The target is a vacuolar protein sorting protein from Entamoeba histolytica, or possibly one domain of it. The site is a patch of strands and neighbouring loops that mixes hydrophobic and positively charged side chains.

Target sequence: MNDTPHQFIPIIKIISQSQKYQDDDIVKLCENYGKVGRIKALPQQENHYYISFETVEYAHAAFYGLKENKDLIVCRP

Starting binder, a 126-residue nanobody: QVQLVESGGGSVQAGGSLRLSCAASGNTSSLYGMGWFRQAPGKEREGVAALNTKTGITYYADSVKGRFTVSLDNAKNTVYLQMNSLKPEDTALYYCAAMNINFSSIELLQIFAQYWGQGTQVTVSA

A model of the two together, with the target as the first chain:
Amino acid sequence: MNDTPHQFIPIIKIISQSQKYQDDDIVKLCENYGKVGRIKALPQQENHYYISFETVEYAHAAFYGLKENKDLIVCRP
Amino acid sequence: QVQLVESGGGSVQAGGSLRLSCAASGNTSSLYGMGWFRQAPGKEREGVAALNTKTGITYYADSVKGRFTVSLDNAKNTVYLQMNSLKPEDTALYYCAAMNINFSSIELLQIFAQYWGQGTQVTVSA
Repeated sequence: MNDTPHQFIPIIKIISQSQKYQDDDIVKLCENYGKVGRIKALPQQENHYYISFETVEYAHAAFYGLKENKDLIVCRP
Repeated sequence: QVQLVESGGGSVQAGGSLRLSCAASGNTSSLYGMGWFRQAPGKEREGVAALNTKTGITYYADSVKGRFTVSLDNAKNTVYLQMNSLKPEDTALYYCAAMNINFSSIELLQIFAQYWGQGTQVTVSA
């Protein structure tokens, strides 16, 4: 997880620390912050997701909002 | 929609050079990223080089730094890969990829790429 200031892009990375979330759950959590473009679950990194949003502002809101969920690790890729 | 057409592949001896071209057509003004990926027989596809078409920032795999250069000709909507000091290990099918999402790494381009070319073969003989 890298919090170094640099270009903010419309993509975030989420690592689910809880087995209670499926792919659909991650999408629904992200949609609270704005329209989701695509979600990519990495097949070789279980519970790792890249999520794109329609705008950088949505991704920004999701990044800070979802950081409060203790079952998730939220990163800027 | 965007279409990508690669060209410039071929056979050369080790130490030689080739320049690959990836011509983009269609709604190219929406693009943020274009880049090159390669797949050798029996290996997984790997990122080679990428360029952010809005910022001009370039990204390279460690294995090609100093030997390969990615560049953009905006007038032709064409991305080039200049490959110098070629090695047999560079033998692969090279693919162009593109997307309309801003990005910060070759990995992100590989994951989110919306458009892919059909590939052009590069063969480097010892």

Structures and binding changes alike are computed rather than measured, reflecting how a prediction model builds and rates each variant's interface. Numbering runs sequentially along each chain, without an antibody scheme.

At the start, the nanobody engages through its CDR3 loop. Its Ile101 and Asn102 lie along the target's Ile9 to Ile11, while its Glu107, Leu108, Ile111 and Phe112 gather around the target's Tyr50. Each trial mutates the best design so far, the incumbent, and is compared with it.

Q: Is S104R a mutation I'd regret ordering?

A: Not really; predicted binding is about the same. In CDR3, Ser104 only grazes the target's Ile9 and Pro77. Arginine rests on Ile9 and hydrogen-bonds to the target's Gln7 backbone, but also approaches the target's Arg76. Repulsion between the positive charges may cancel the gain. The incumbent stays.

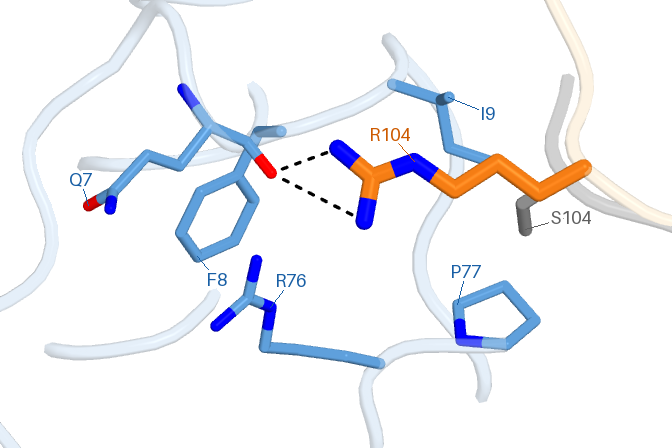
S104R beside target Gln7, Ile9, Arg76 and Pro77, with the old side chain gray, the new one orange and target residues blue. Here and below, any dashes link polar atoms that lie close in one sampled model; the text counts only contacts that most of the models share.

Q: Consider N100D. Does it raise, lower or preserve predicted binding?

A: It raises it. Asn100 in CDR3 has no lasting target contact, whereas aspartate forms a salt bridge with Arg38 on a target strand. The two side chains are nearly the same size, so the negative charge is the likely cause. N100D is carried forward.

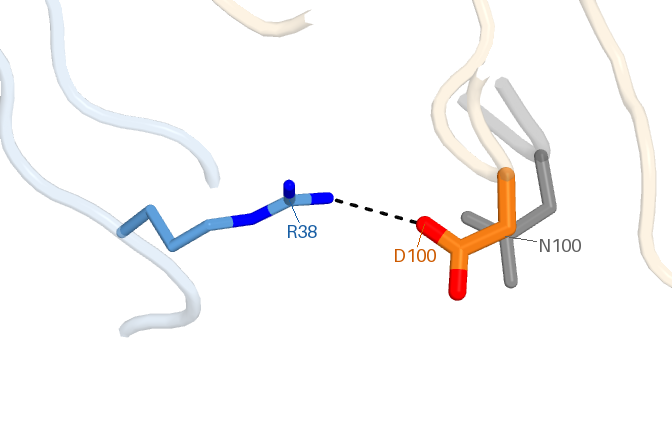
N100D and the target's Arg38.

Q: Relative to the incumbent, would L108A be expected to raise or lower binding?

A: Lower it, and by a lot. The binder's Leu108 nestles against the target's Ile11, Tyr50 and Pro77. With alanine, the nanobody can no longer be placed confidently on the target, probably because a methyl group cannot fill that hydrophobic space. Leucine stays.

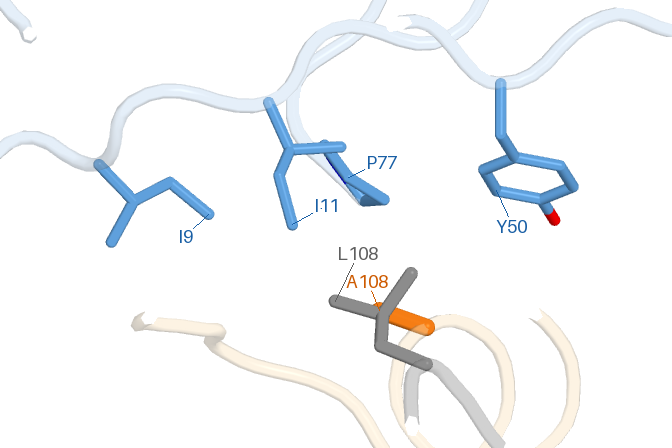
L108A among target Ile11, Tyr50 and Pro77.

Q: Do F103I, I111L and F112W together make a better or a worse binder?

A: A far worse one, by prediction. In the incumbent's CDR3, Phe103 skims the target's Ile9, and Ile111 leans on the target's Lys40, Leu42 and Tyr50. The binder's Phe112 lies across the target's Ile11, Arg38, Lys40, Tyr50 and Ser52, with a backbone hydrogen bond to Arg38. The variant has no reliable binding position and is dropped. Tryptophan may be too bulky, but this trial cannot apportion blame.

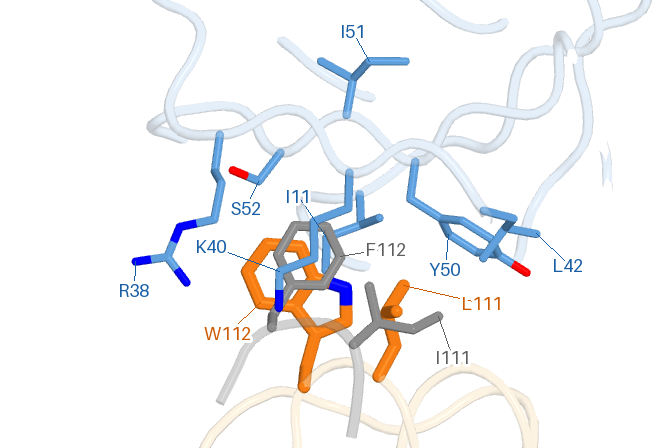
F112W and I111L with target Ile11, Arg38, Lys40, Leu42 and Tyr50.

Q: Should I prioritize a variant with L108M, I111L and F112S?

A: No; predicted binding falls sharply. All three binder positions normally press on the target's Tyr50 and its neighbours, and the variant yields no convincing complex. Serine removes a broad aromatic surface while the other mutations reshape the hydrophobic cluster beside it. Any of them could contribute, and none is kept.

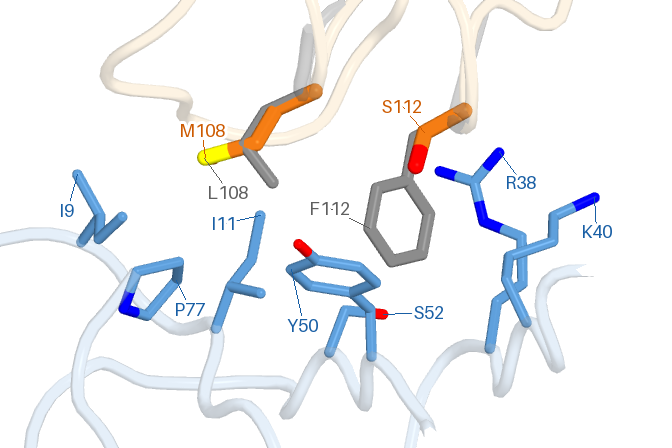
F112S and L108M laid onto the earlier design's pose, near target Ile11, Arg38, Tyr50 and Pro77.

Q: Does the D100Q variant lose or gain affinity relative to the incumbent?

A: It is predicted to lose affinity. Glutamine gives up the salt bridge to the target's Arg38 and finds no steady replacement, and the binder's Ile101 also loses contact with that arginine. Both neutral amides tried here trail aspartate, which strengthens the case for charge. Asp100 stays.

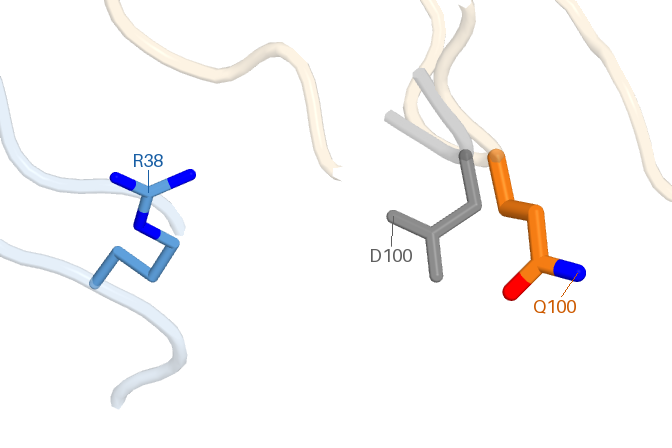
D100Q and the target's Arg38.

Q: Would I regret ordering F103Y?

A: Not especially; modelled binding hardly moves. Like phenylalanine, tyrosine only brushes the target's Ile9. The ring is preserved, and the added hydroxyl seems to find neither a partner nor an obstacle. The incumbent keeps Phe103.

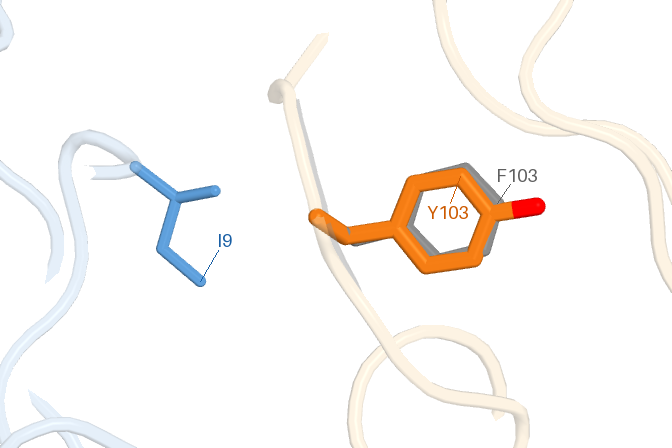
F103Y next to the target's Ile9.

Q: Consider D100Q, L108I and I111S together. Do they raise, lower or preserve predicted binding?

A: They lower it greatly, leaving no trustworthy docked arrangement. D100Q alone costs the salt bridge to the target's Arg38 but does less damage, so the other mutations probably add to the loss. Isoleucine branches closer to the backbone than leucine and may sit poorly by the target's Tyr50, while serine offers little surface to the target's Lys40 and Leu42. The incumbent stands.

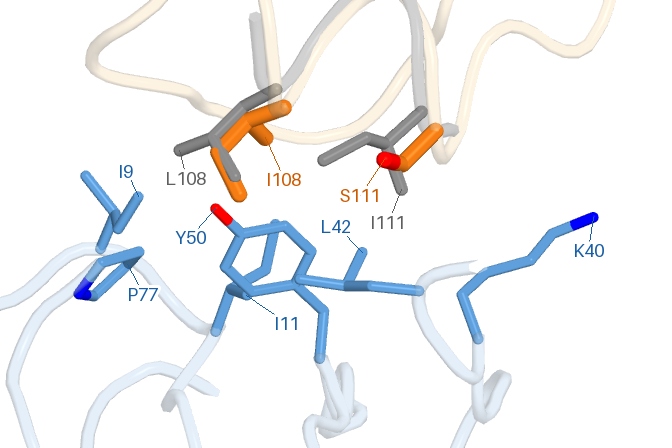
L108I and I111S with target Ile11, Lys40, Leu42, Tyr50 and Pro77.

Q: Would N102I, F103M and Q114Y be expected to raise or lower binding?

A: Lower it, most likely by a wide margin. In the incumbent, Asn102 touches the target's Ile9 and Pro10, Phe103 lies just within reach of Ile9, and Gln114 rests on the target's Arg38. With these CDR3 residues replaced, the nanobody's placement becomes uncertain, so there are no dependable new contacts to identify a culprit. The set is discarded.

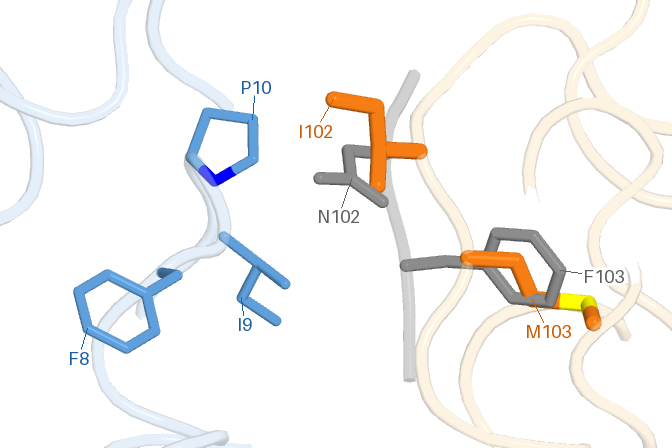
N102I and F103M along target Phe8, Ile9 and Pro10.

Q: Does L108T turn this into a better or a worse binder?

A: A much worse one, as computed. Threonine still reaches the target's Ile11 but loses Tyr50 and Pro77. The binder's Glu107 now settles against Tyr50, which does not make up the difference. As with alanine, the side chain seems too short to span the patch, and it also brings a hydroxyl to a greasy surface. Leu108 remains.

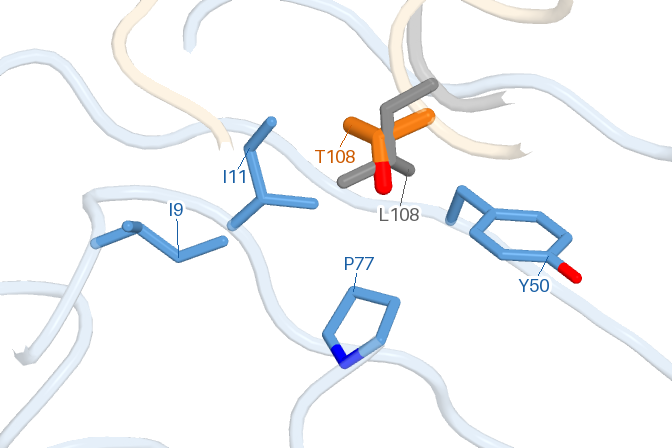
L108T facing target Ile11, Tyr50 and Pro77.

Q: Should I prioritize the combination of Y32K, S104Y and I106L?

A: No; predicted binding falls. Binder positions 32, in CDR1, and 106, in CDR3, make no consistent target contact before or after. Tyr104 keeps the contact that serine now has with the target's Ile9, and adds packing and a backbone hydrogen bond at the target's Pro77. Elsewhere, however, the target's Arg38 loses both its salt bridge to binder Asp100 and its contact with binder Ile101. Those losses plausibly outweigh the local gain, and the incumbent stays.

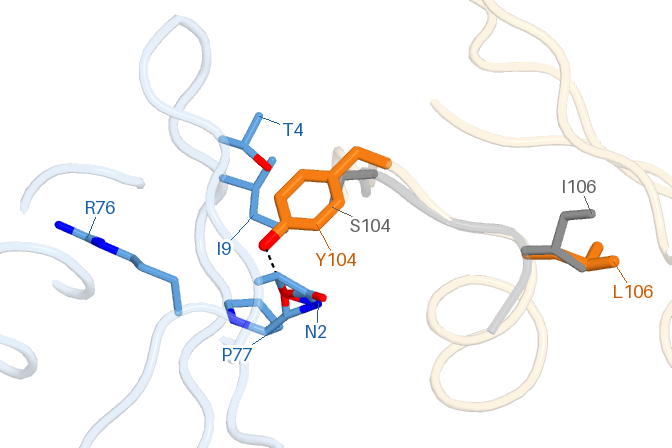
S104Y and I106L near target Asn2, Thr4, Ile9, Arg76 and Pro77.

Q: Does F103I on its own lose or gain affinity?

A: It loses a great deal of predicted affinity, and no credible binding arrangement remains. The binder's Phe103 scarcely meets the target's Ile9, so contacts do not explain this. Since tyrosine is tolerated, an aromatic ring may support the shape of CDR3. This mutation could also have been enough to sink the earlier combination with I111L and F112W. Phe103 stays.

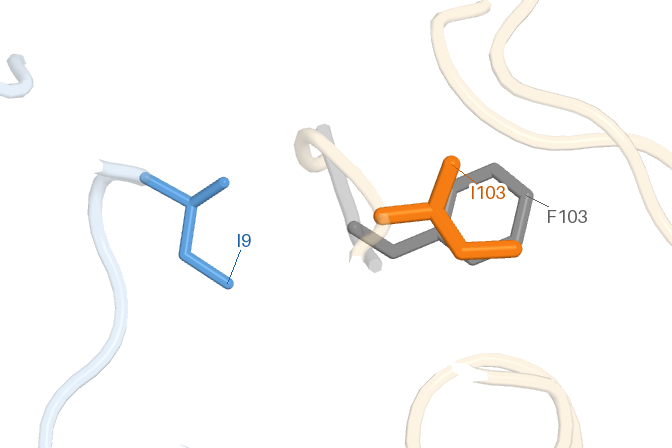
F103I next to the target's Ile9.

Q: Is S104N something I'd regret ordering?

A: No, it improves predicted binding. Serine's contact with the target's Ile9 gives way to a hydrogen bond from asparagine to the target's Pro77 backbone. Arginine and tyrosine also reached target backbone without an overall gain, so the advantage may lie in doing so with a compact, neutral side chain. S104N joins N100D in the incumbent.

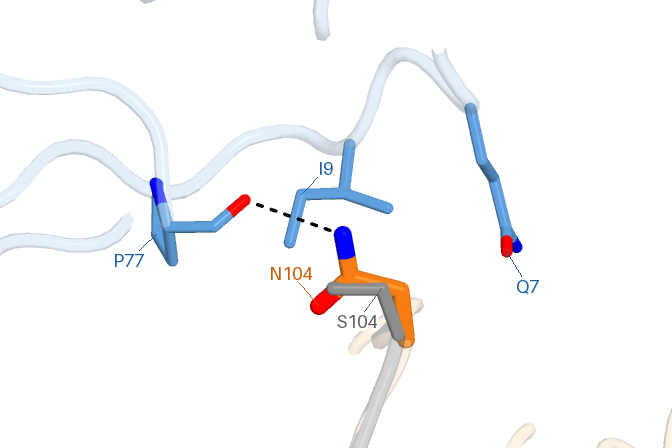
S104N with target Gln7, Ile9 and Pro77.

Q: Consider F112L. Does it raise, lower or preserve modelled binding?

A: It lowers it. Leucine retains contact with the target's Ile11 and Lys40, and the backbone hydrogen bond to Arg38, but no longer packs against Arg38, Tyr50 or Ser52. The binder's Asp100 loses its salt bridge too. The broad ring probably covers the strands better and may help position the arginine. Phe112 is retained.

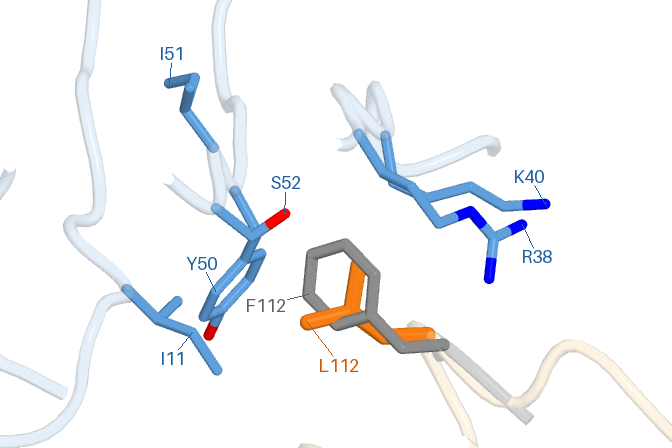
F112L over target Ile11, Arg38, Lys40, Tyr50 and Ser52.

Q: Relative to the incumbent, would L108G be expected to raise or lower binding?

A: Lower it, severely. Glycine has no side chain to offer the target's Ile11, Tyr50 and Pro77, and it may loosen the binder's loop as well. No well-defined complex emerges, echoing the alanine result, and Leu108 stays.

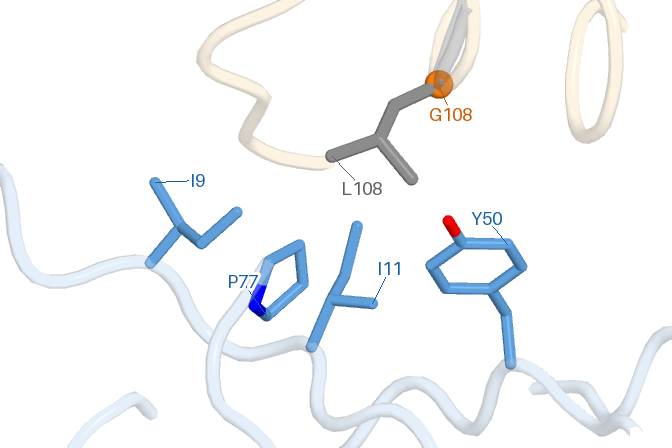
L108G laid onto the earlier design's pose, with target Ile11, Tyr50 and Pro77.

Q: Do N102D, E107M and Q110G make a better or a worse binder?

A: A better one, by prediction. Within CDR3, Asp102 keeps asparagine's contact with the target's Pro10, and position 110 has no stable target contact either way. Met107 lies against the target's Tyr50, which the incumbent's glutamate only grazes, while the binder's Asn104 loses its hydrogen bond to the target's Pro77. Methionine's flexible, nonpolar chain suits an aromatic ring and may explain the gain, but no variant isolates it. All three mutations are kept.

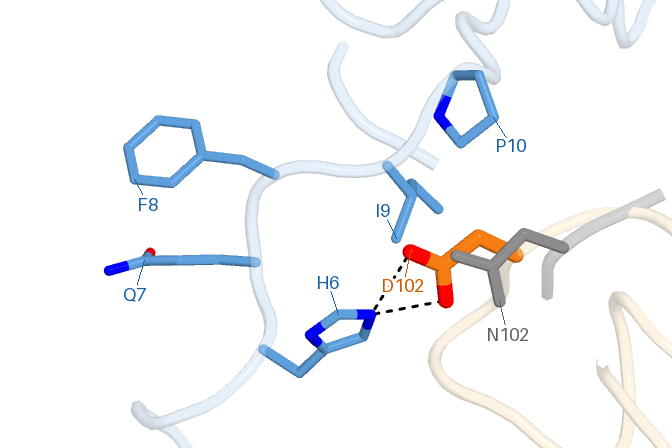
N102D beside the target's stretch from His6 to Pro10.

The best design overall carries N100D, N102D, S104N, E107M and Q110G. It is predicted to bind far better than the start, and its interface is modelled with confidence.

Final sequence: QVQLVESGGGSVQAGGSLRLSCAASGNTSSLYGMGWFRQAPGKEREGVAALNTKTGITYYADSVKGRFTVSLDNAKNTVYLQMNSLKPEDTALYYCAAMDIDFNSIMLLGIFAQYWGQGTQVTVSA

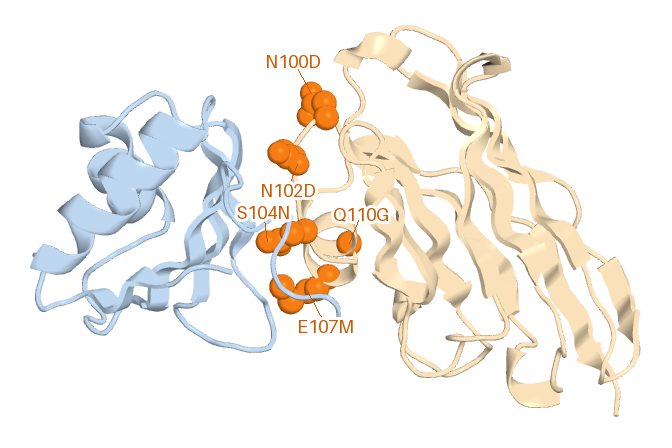
The whole final complex, with the target pale blue, the binder pale orange and side chains that differ from the start as orange spheres.

So what does this target want? The predictions favor a hydrophobic CDR3 cluster around the target's Ile11 and Tyr50. That means leucine at binder position 108 and phenylalanine at 112, accompanied by Ile101 and Ile111, although neither isoleucine is tested alone. They also favor a negative charge at binder position 100 to pair with the target's Arg38, which the binder's Ile101, Phe112 and Gln114 help surround.

Around that core, the predictions favor an aromatic ring at binder position 103 and asparagine at 104, though in the final complex that asparagine rests on the target's Ile9 without its earlier hydrogen bond. The binder's Asp102, Met107 and Gly110 are supported only as a set. The changes to avoid, by the same predictions, are shrinking the binder's Leu108, removing the ring at 103 or 112, and gaining contacts at the edge at the expense of the salt bridge to the target's Arg38.